Student: The target is a DUF4911 domain-containing protein from Veillonellaceae.

Target sequence: MLFEEYVYFQVEPSQMTLVNRITEGFDHMGVLTALNGRKGTACLRTTADTAAEARQLLRDLPIDVRFLTYAEALRESE

Starting nanobody sequence: QVQLVESGGGLVQPGGSLRLSCAASRSISSFGRVGWYRQAPGKERESVASHFRGDIIVYADSVKGRFTISRDNAKNTVYLQMNSLKPEDTAVYYCTTRDSRPSSTSWGQGTQVTVSS

Folding the sequences together gives this model.
Amino acid sequence: MLFEEYVYFQVEPSQMTLVNRITEGFDHMGVLTALNGRKGTACLRTTADTAAEARQLLRDLPIDVRFLTYAEALRESE
Amino acid sequence: QVQLVESGGGLVQPGGSLRLSCAASRSISSFGRVGWYRQAPGKERESVASHFRGDIIVYADSVKGRFTISRDNAKNTVYLQMNSLKPEDTAVYYCTTRDSRPSSTSWGQGTQVTVSS
Repeated sequence: MLFEEYVYFQVEPSQMTLVNRITEGFDHMGVLTALNGRKGTACLRTTADTAAEARQLLRDLPIDVRFLTYAEALRESE
Repeated sequence: QVQLVESGGGLVQPGGSLRLSCAASRSISSFGRVGWYRQAPGKERESVASHFRGDIIVYADSVKGRFTISRDNAKNTVYLQMNSLKPEDTAVYYCTTRDSRPSSTSWGQGTQVTVSS
């Protein structure tokens, strides 16, 4: 089940494994879930308390990350 | 709560090298991320190098092969070795850390690097 409090994003599909390995190194950041591997759509299963920090972590990466709204993420997961 | 002090900046000729240091006020061994950003005049701050937990290191494309991030846990210090410097590397360089407990980001005051012939 996909909740609105999760952090939704897209990266180049080839970058998905790198993002996953990075996020695994942080406690309480949420588990990365791939929503559509071909489009590079994923989420971090954050809580309301951790979502802002998770967004900042993704912004800090020297790769292109496109954040999605909840509605965009549902469409892009198809 | 974490104080970060950068040093090692200065004026250098193109092709030269500098080593930046970032001393932390407490242990860095448990930080999820330590890294360097830079900001050139009139430009947005950009990530240059990050050292994540698990020895995962990521560089901006513009510095790959020229810059090396490292850490010395015994000295609570993060380094950025900058080789083959170019005029476009001119910027204020900021050290940053992200603690995992509590989760927070700290920034240093910055150190100026100027690459000019």

Tutor: The structures and binding effects here are model predictions, and experiments might show otherwise.

Student: Numbering sequentially along each chain, what does p.Ser50Ile/p.Tyr59Gln do in the nanobody's CDR2?

Tutor: It is predicted to impair binding. Neither this design nor the start has a reliable placement on the target, so contacts cannot explain why. The start remains the current lead.

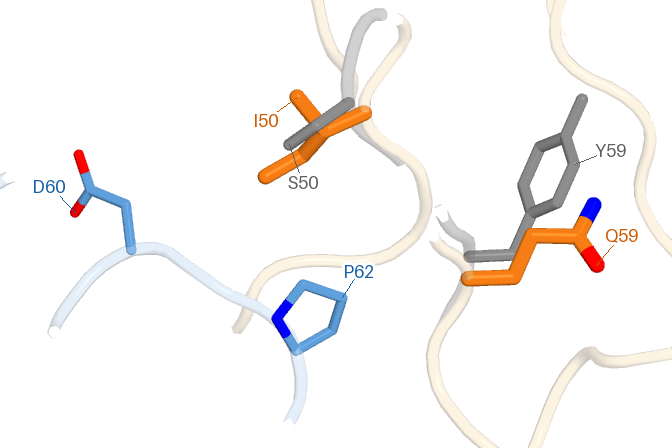
Replacements p.Ser50Ile/p.Tyr59Gln near target Asp60 and Pro62, with old side chains gray, new ones orange and target residues blue. Only one of the repeated predictions is pictured each time, with dashes for its possible hydrogen bonds; some don't hold up in repeat predictions, and the text doesn't count them.

Student: What about p.Phe52Trp, also in CDR2?

Tutor: Predicted binding is essentially unchanged. The larger aromatic ring leaves the docking uncertain, and it is not kept.

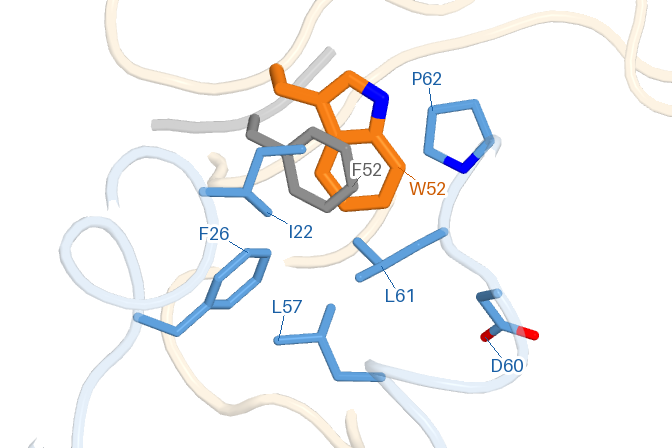
Replacement p.Phe52Trp with target Ile22, Phe26, Leu57 and Leu61.

Student: And p.Gly32Asp/p.Ile56Ser, in CDR1 and CDR2?

Tutor: That pair is computed to be unfavorable and is dropped. It adds a charge and removes a hydrophobic side chain, but with no dependable pose, the cause is unclear.

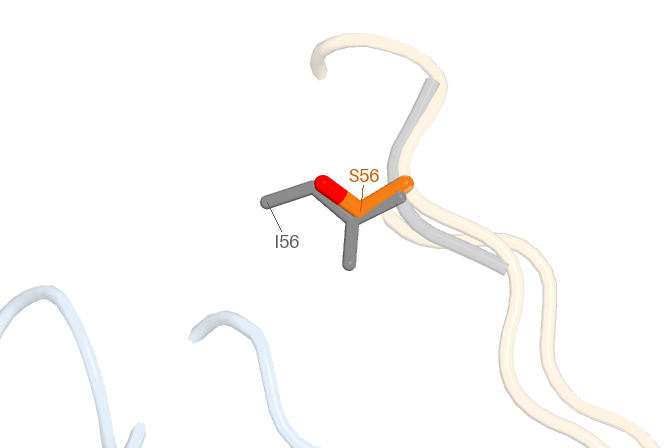
Replacement p.Ile56Ser, with the old binder laid onto the new pose and no target residue close enough to draw.

Student: How does p.Asp99Leu/p.Ser103Thr fare in CDR3?

Tutor: It is computed to be about neutral. The nanobody still finds no settled position, and the current lead stays.

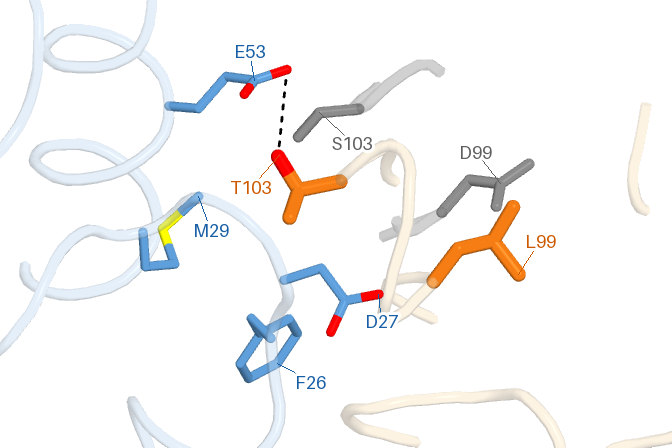
Replacements p.Asp99Leu/p.Ser103Thr with target Phe26, Asp27, Met29 and Glu53.

Student: What happens with p.Phe52Leu/p.Arg53Leu?

Tutor: This design is predicted to impair binding and is set aside. CDR2 gives up a ring and a positive charge, but the pose is too uncertain to blame either.

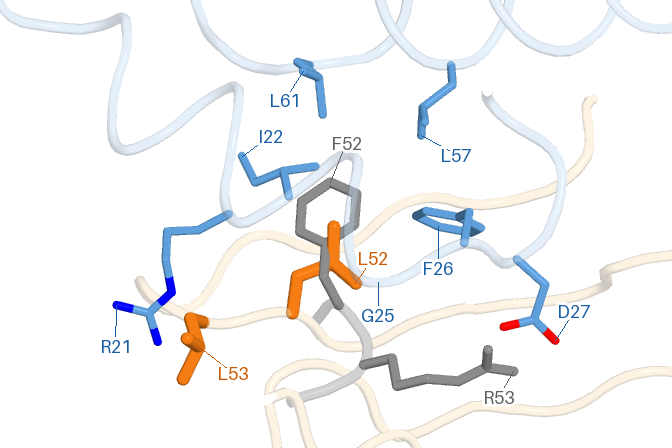
Replacements p.Phe52Leu/p.Arg53Leu with target Ile22, Gly25, Phe26 and Leu61.

Student: And p.Arg101Pro in CDR3?

Tutor: It is predicted to improve binding and becomes the current lead. A credible pose appears, with the binder's Pro101 against target His28. Proline restricts the backbone, so it may hold the loop in a suitable shape, though removing the long, charged arginine could also help.

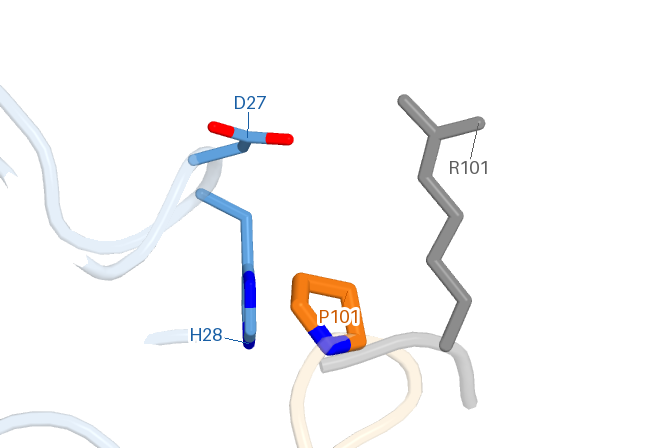
Replacement p.Arg101Pro with target Asp27 and His28.

Student: On that background, what does p.Phe52Trp/p.Arg98Tyr do?

Tutor: It is computed to be favorable, and both replacements carry forward. The binder's Phe52 lies against target Ile22, Phe26 and Leu61, and tryptophan extends that hydrophobic contact to Leu57. In CDR3, Tyr98 keeps arginine's contact with target Phe26, loses Gln56 and the salt bridge to Asp60, and hydrogen-bonds to Glu53. The binder's Ser100 gains hydrogen bonds to target His28 and Glu53, while its Ser50 loses one to the Asp60 backbone. Fuller coverage of the hydrophobic patch may help, but tryptophan alone was neutral earlier, so neither replacement can take sole credit.

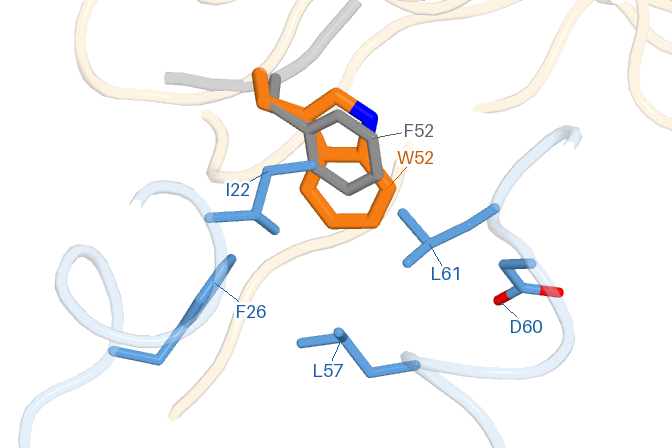
Replacement p.Phe52Trp with target Ile22, Phe26, Leu57 and Leu61.

Student: What about p.Ser100Ala/p.Thr105Val, both in CDR3?

Tutor: Binding is predicted to be impaired, so the current lead stands. Alanine has no hydroxyl, and the hydrogen bonds to target His28 and Glu53 disappear. The binder's Val105 only grazes target Gln56, and its Trp52 picks up Asp60. The lost bonds are a plausible cause, although the two replacements are not separated.

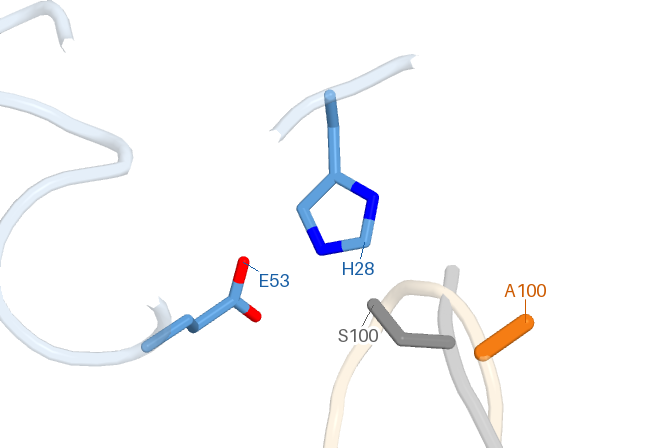
Replacement p.Ser100Ala with target His28 and Glu53.

Student: And p.Val34Leu/p.Thr105Val?

Tutor: This pair is computed to be unfavorable and is discarded. Neither binder 34, in CDR1, nor 105 holds a lasting target contact before or after. The binder's Tyr98 gains contact with target Leu57 and its Ser103 a hydrogen bond to Glu53, so the contacts do not explain the outcome.

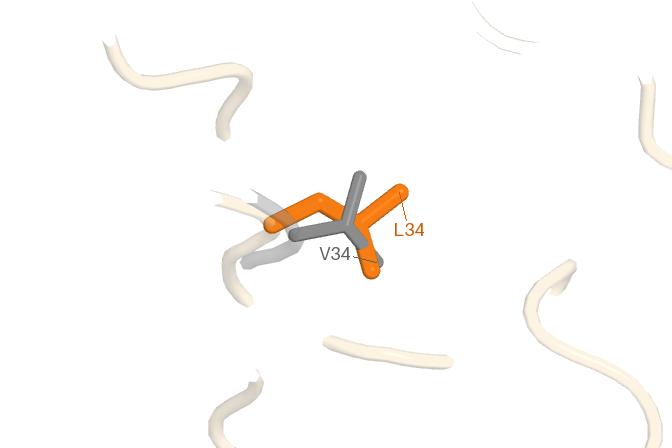
Replacement p.Val34Leu, with no target residue close enough to draw.

Student: What does p.Val58Ala do in CDR2?

Tutor: It is predicted to improve binding, giving a new current lead. Valine and alanine both touch target Leu18 and Pro62. With the partners unchanged, one inference is that space is tight and a methyl group fits more comfortably.

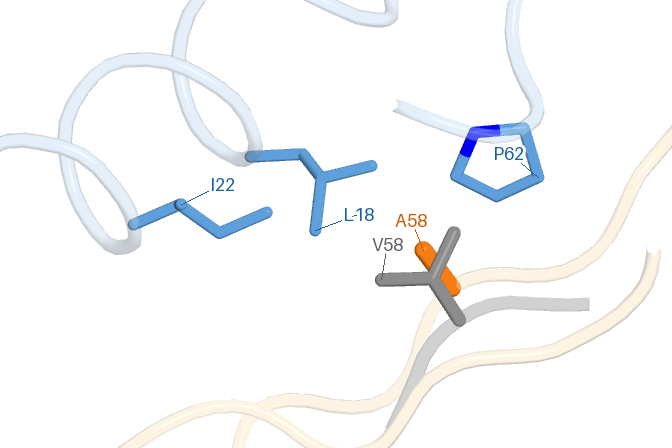
Replacement p.Val58Ala with target Leu18, Ile22 and Pro62.

Student: How about p.Ile56Ser/p.Pro101Ser?

Tutor: It is computed to be strongly unfavorable and is not kept. In the current lead, the binder's Ile56 rests on target Arg21 and Ile22, and Pro101 brushes His28. With two serines, there is no longer a trustworthy pose. Lost hydrophobic contact, a looser CDR3 or both could be responsible.

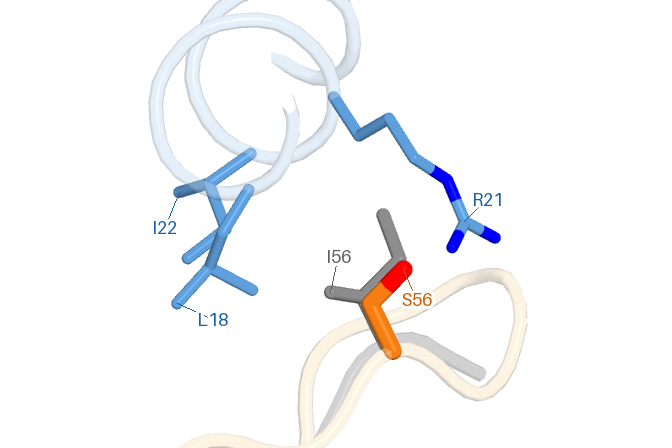
Replacement p.Ile56Ser, laid onto the earlier design's pose, with target Leu18, Arg21 and Ile22.

Student: And p.Ala58Lys?

Tutor: That is predicted to impair binding severely, so alanine stays. The docking becomes uncertain, and lysine probably cannot fit its length and charge where alanine meets the nonpolar target residues Leu18 and Pro62. All three side chains tried here are consistent with a cramped site.

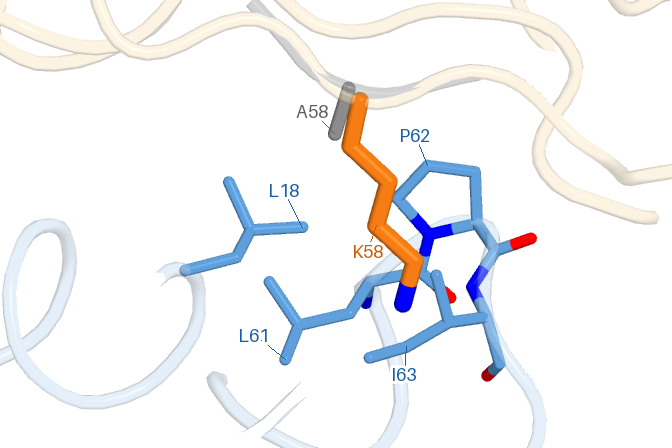
Replacement p.Ala58Lys, laid onto the earlier design's pose, with target Leu18, Leu61, Pro62 and Ile63.

Student: What comes of p.Arg53His in CDR2?

Tutor: It is computed to be unfavorable, and arginine is retained. The binder's Arg53 lies against target Gly25 and hydrogen-bonds to its backbone. Histidine bonds to the Ile22 backbone instead and touches Ile22, Gly25 and Phe26. Touching more residues does not help here, perhaps because arginine's reach and charge better suit the backbone at Gly25.

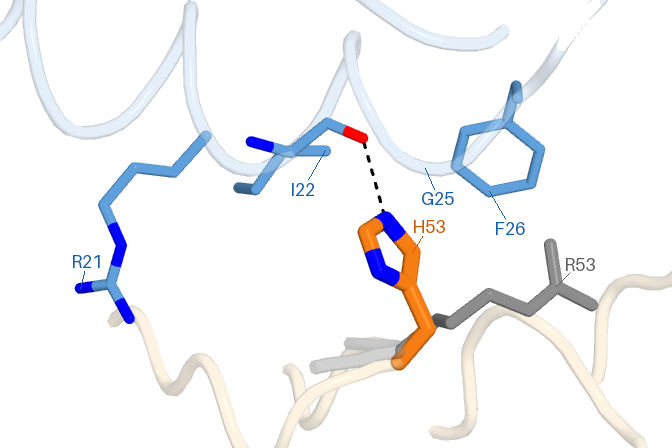
Replacement p.Arg53His with target Arg21, Ile22, Gly25 and Phe26.

Student: What about p.Arg33Met/p.Thr105Val, in CDR1 and CDR3?

Tutor: Together they are predicted to improve binding, and this becomes the current lead. The binder's Arg33 forms a salt bridge with target Asp60, whereas methionine simply packs against it. Val105 meets target Gln56, where threonine had no stable partner. The binder's Trp52 and Tyr98 now contact Asp60 too, Tyr98 with a hydrogen bond. In exchange, Tyr98 leaves target Phe26, and both Tyr98 and Ser100 lose their bonds to Glu53.

Student: Why might giving up a salt bridge pay?

Tutor: Charged groups must shed water to pair, which can cancel much of their attraction, and removing arginine may let neutral side chains close around Asp60. That is an inference, since neither replacement is tried alone and Val105 also appears in two designs computed to be unfavorable.

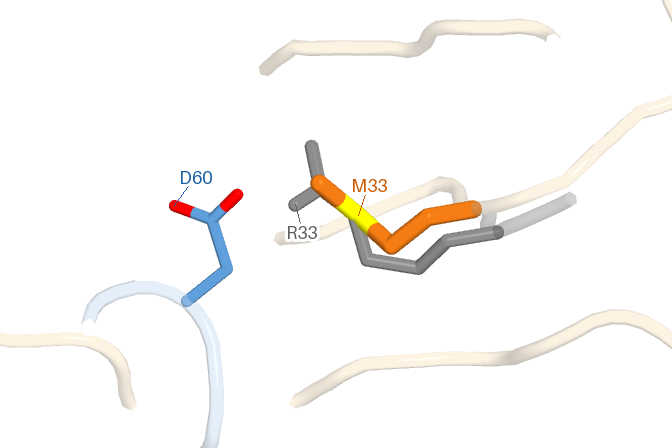
Replacement p.Arg33Met with target Asp60.

Student: How does p.Tyr98Glu/p.Pro101Arg fare?

Tutor: It is computed to be highly unfavorable and is dropped. Glu98 replaces tyrosine's hydrogen bond with a negative charge beside target Asp60, which is also negative. In the current lead, the binder's Pro101 sits against target Phe26, Met29, Glu53 and Leu57, while arginine touches His28 and forms a salt bridge with Glu53. The binder's Pro102 takes over some of proline's partners, but Met33 loses Asp60 and Val105 loses Gln56. Repulsion and a rearranged loop may both contribute.

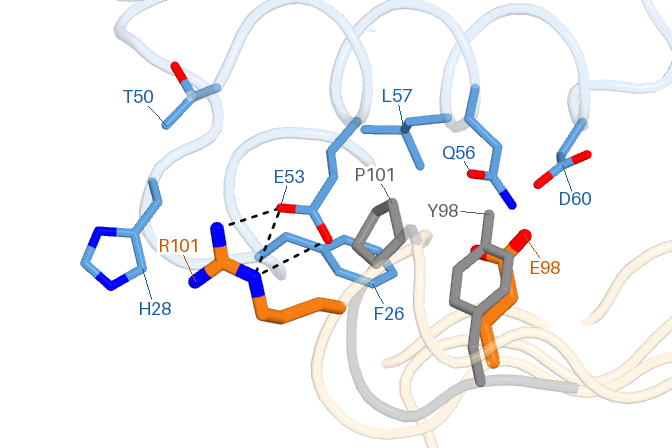
Replacements p.Tyr98Glu/p.Pro101Arg with target Phe26, His28, Glu53, Leu57 and Asp60.

Student: And p.Trp52Val/p.Val105Gln?

Tutor: This design is predicted to impair binding greatly, leaving the current lead in place. The binder's Trp52 spans target Ile22, Phe26, Leu57, Asp60 and Leu61, but valine reaches only Ile22. Gln105 trades contact with target Gln56 for a hydrogen bond to Asp60. The binder's Arg53 lets go of target Gly25, and its Met33 shifts from Asp60 to Leu61. Uncovering the hydrophobic patch seems the likeliest cost, though glutamine may share the blame.

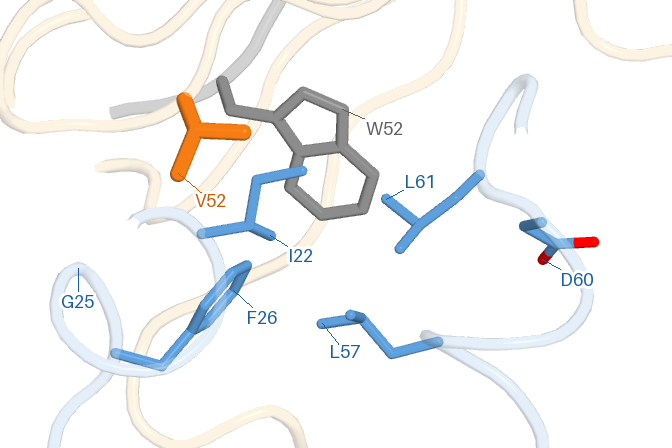
Replacement p.Trp52Val with target Ile22, Phe26, Leu57, Asp60 and Leu61.

Student: Which design is best overall?

Tutor: The one carrying p.Arg33Met/p.Phe52Trp/p.Val58Ala/p.Arg98Tyr/p.Arg101Pro/p.Thr105Val. It is predicted to bind far better than the start, with a confidently modelled interface.

Final sequence: QVQLVESGGGLVQPGGSLRLSCAASRSISSFGMVGWYRQAPGKERESVASHWRGDIIAYADSVKGRFTISRDNAKNTVYLQMNSLKPEDTAVYYCTTYDSPPSSVSWGQGTQVTVSS

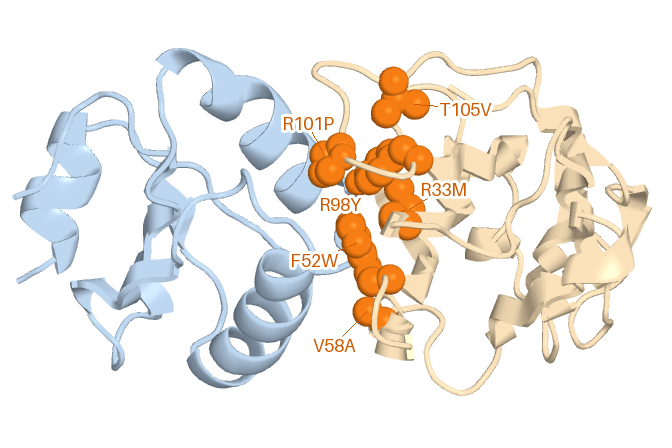
The final complex, with the target pale blue, the binder pale orange and side chains differing from the start as orange spheres.

Student: So what does this target want from a binder?

Tutor: The predictions favor a large aromatic at binder 52 over target Ile22, Phe26, Leu57 and Leu61, and proline at 101 against Phe26, Met29, Glu53 and Leu57. They favor a small side chain at 58 beside target Pro62, and arginine at 53 for the Gly25 backbone. Target Asp60 is surrounded by neutral binder residues: Met33, Trp52, and the hydrogen-bonding Tyr98 and framework Tyr37 and Ser47. With less certainty, they favor keeping the binder's Ile56 against target Arg21 and Ile22, Ser100 bonded to His28, and Val105 against Gln56.

They argue against a long, charged side chain at binder 58 and histidine at 53. From paired replacements, they also suggest avoiding a small residue at 52, an acid at 98 near target Asp60, and the loss of proline at 101.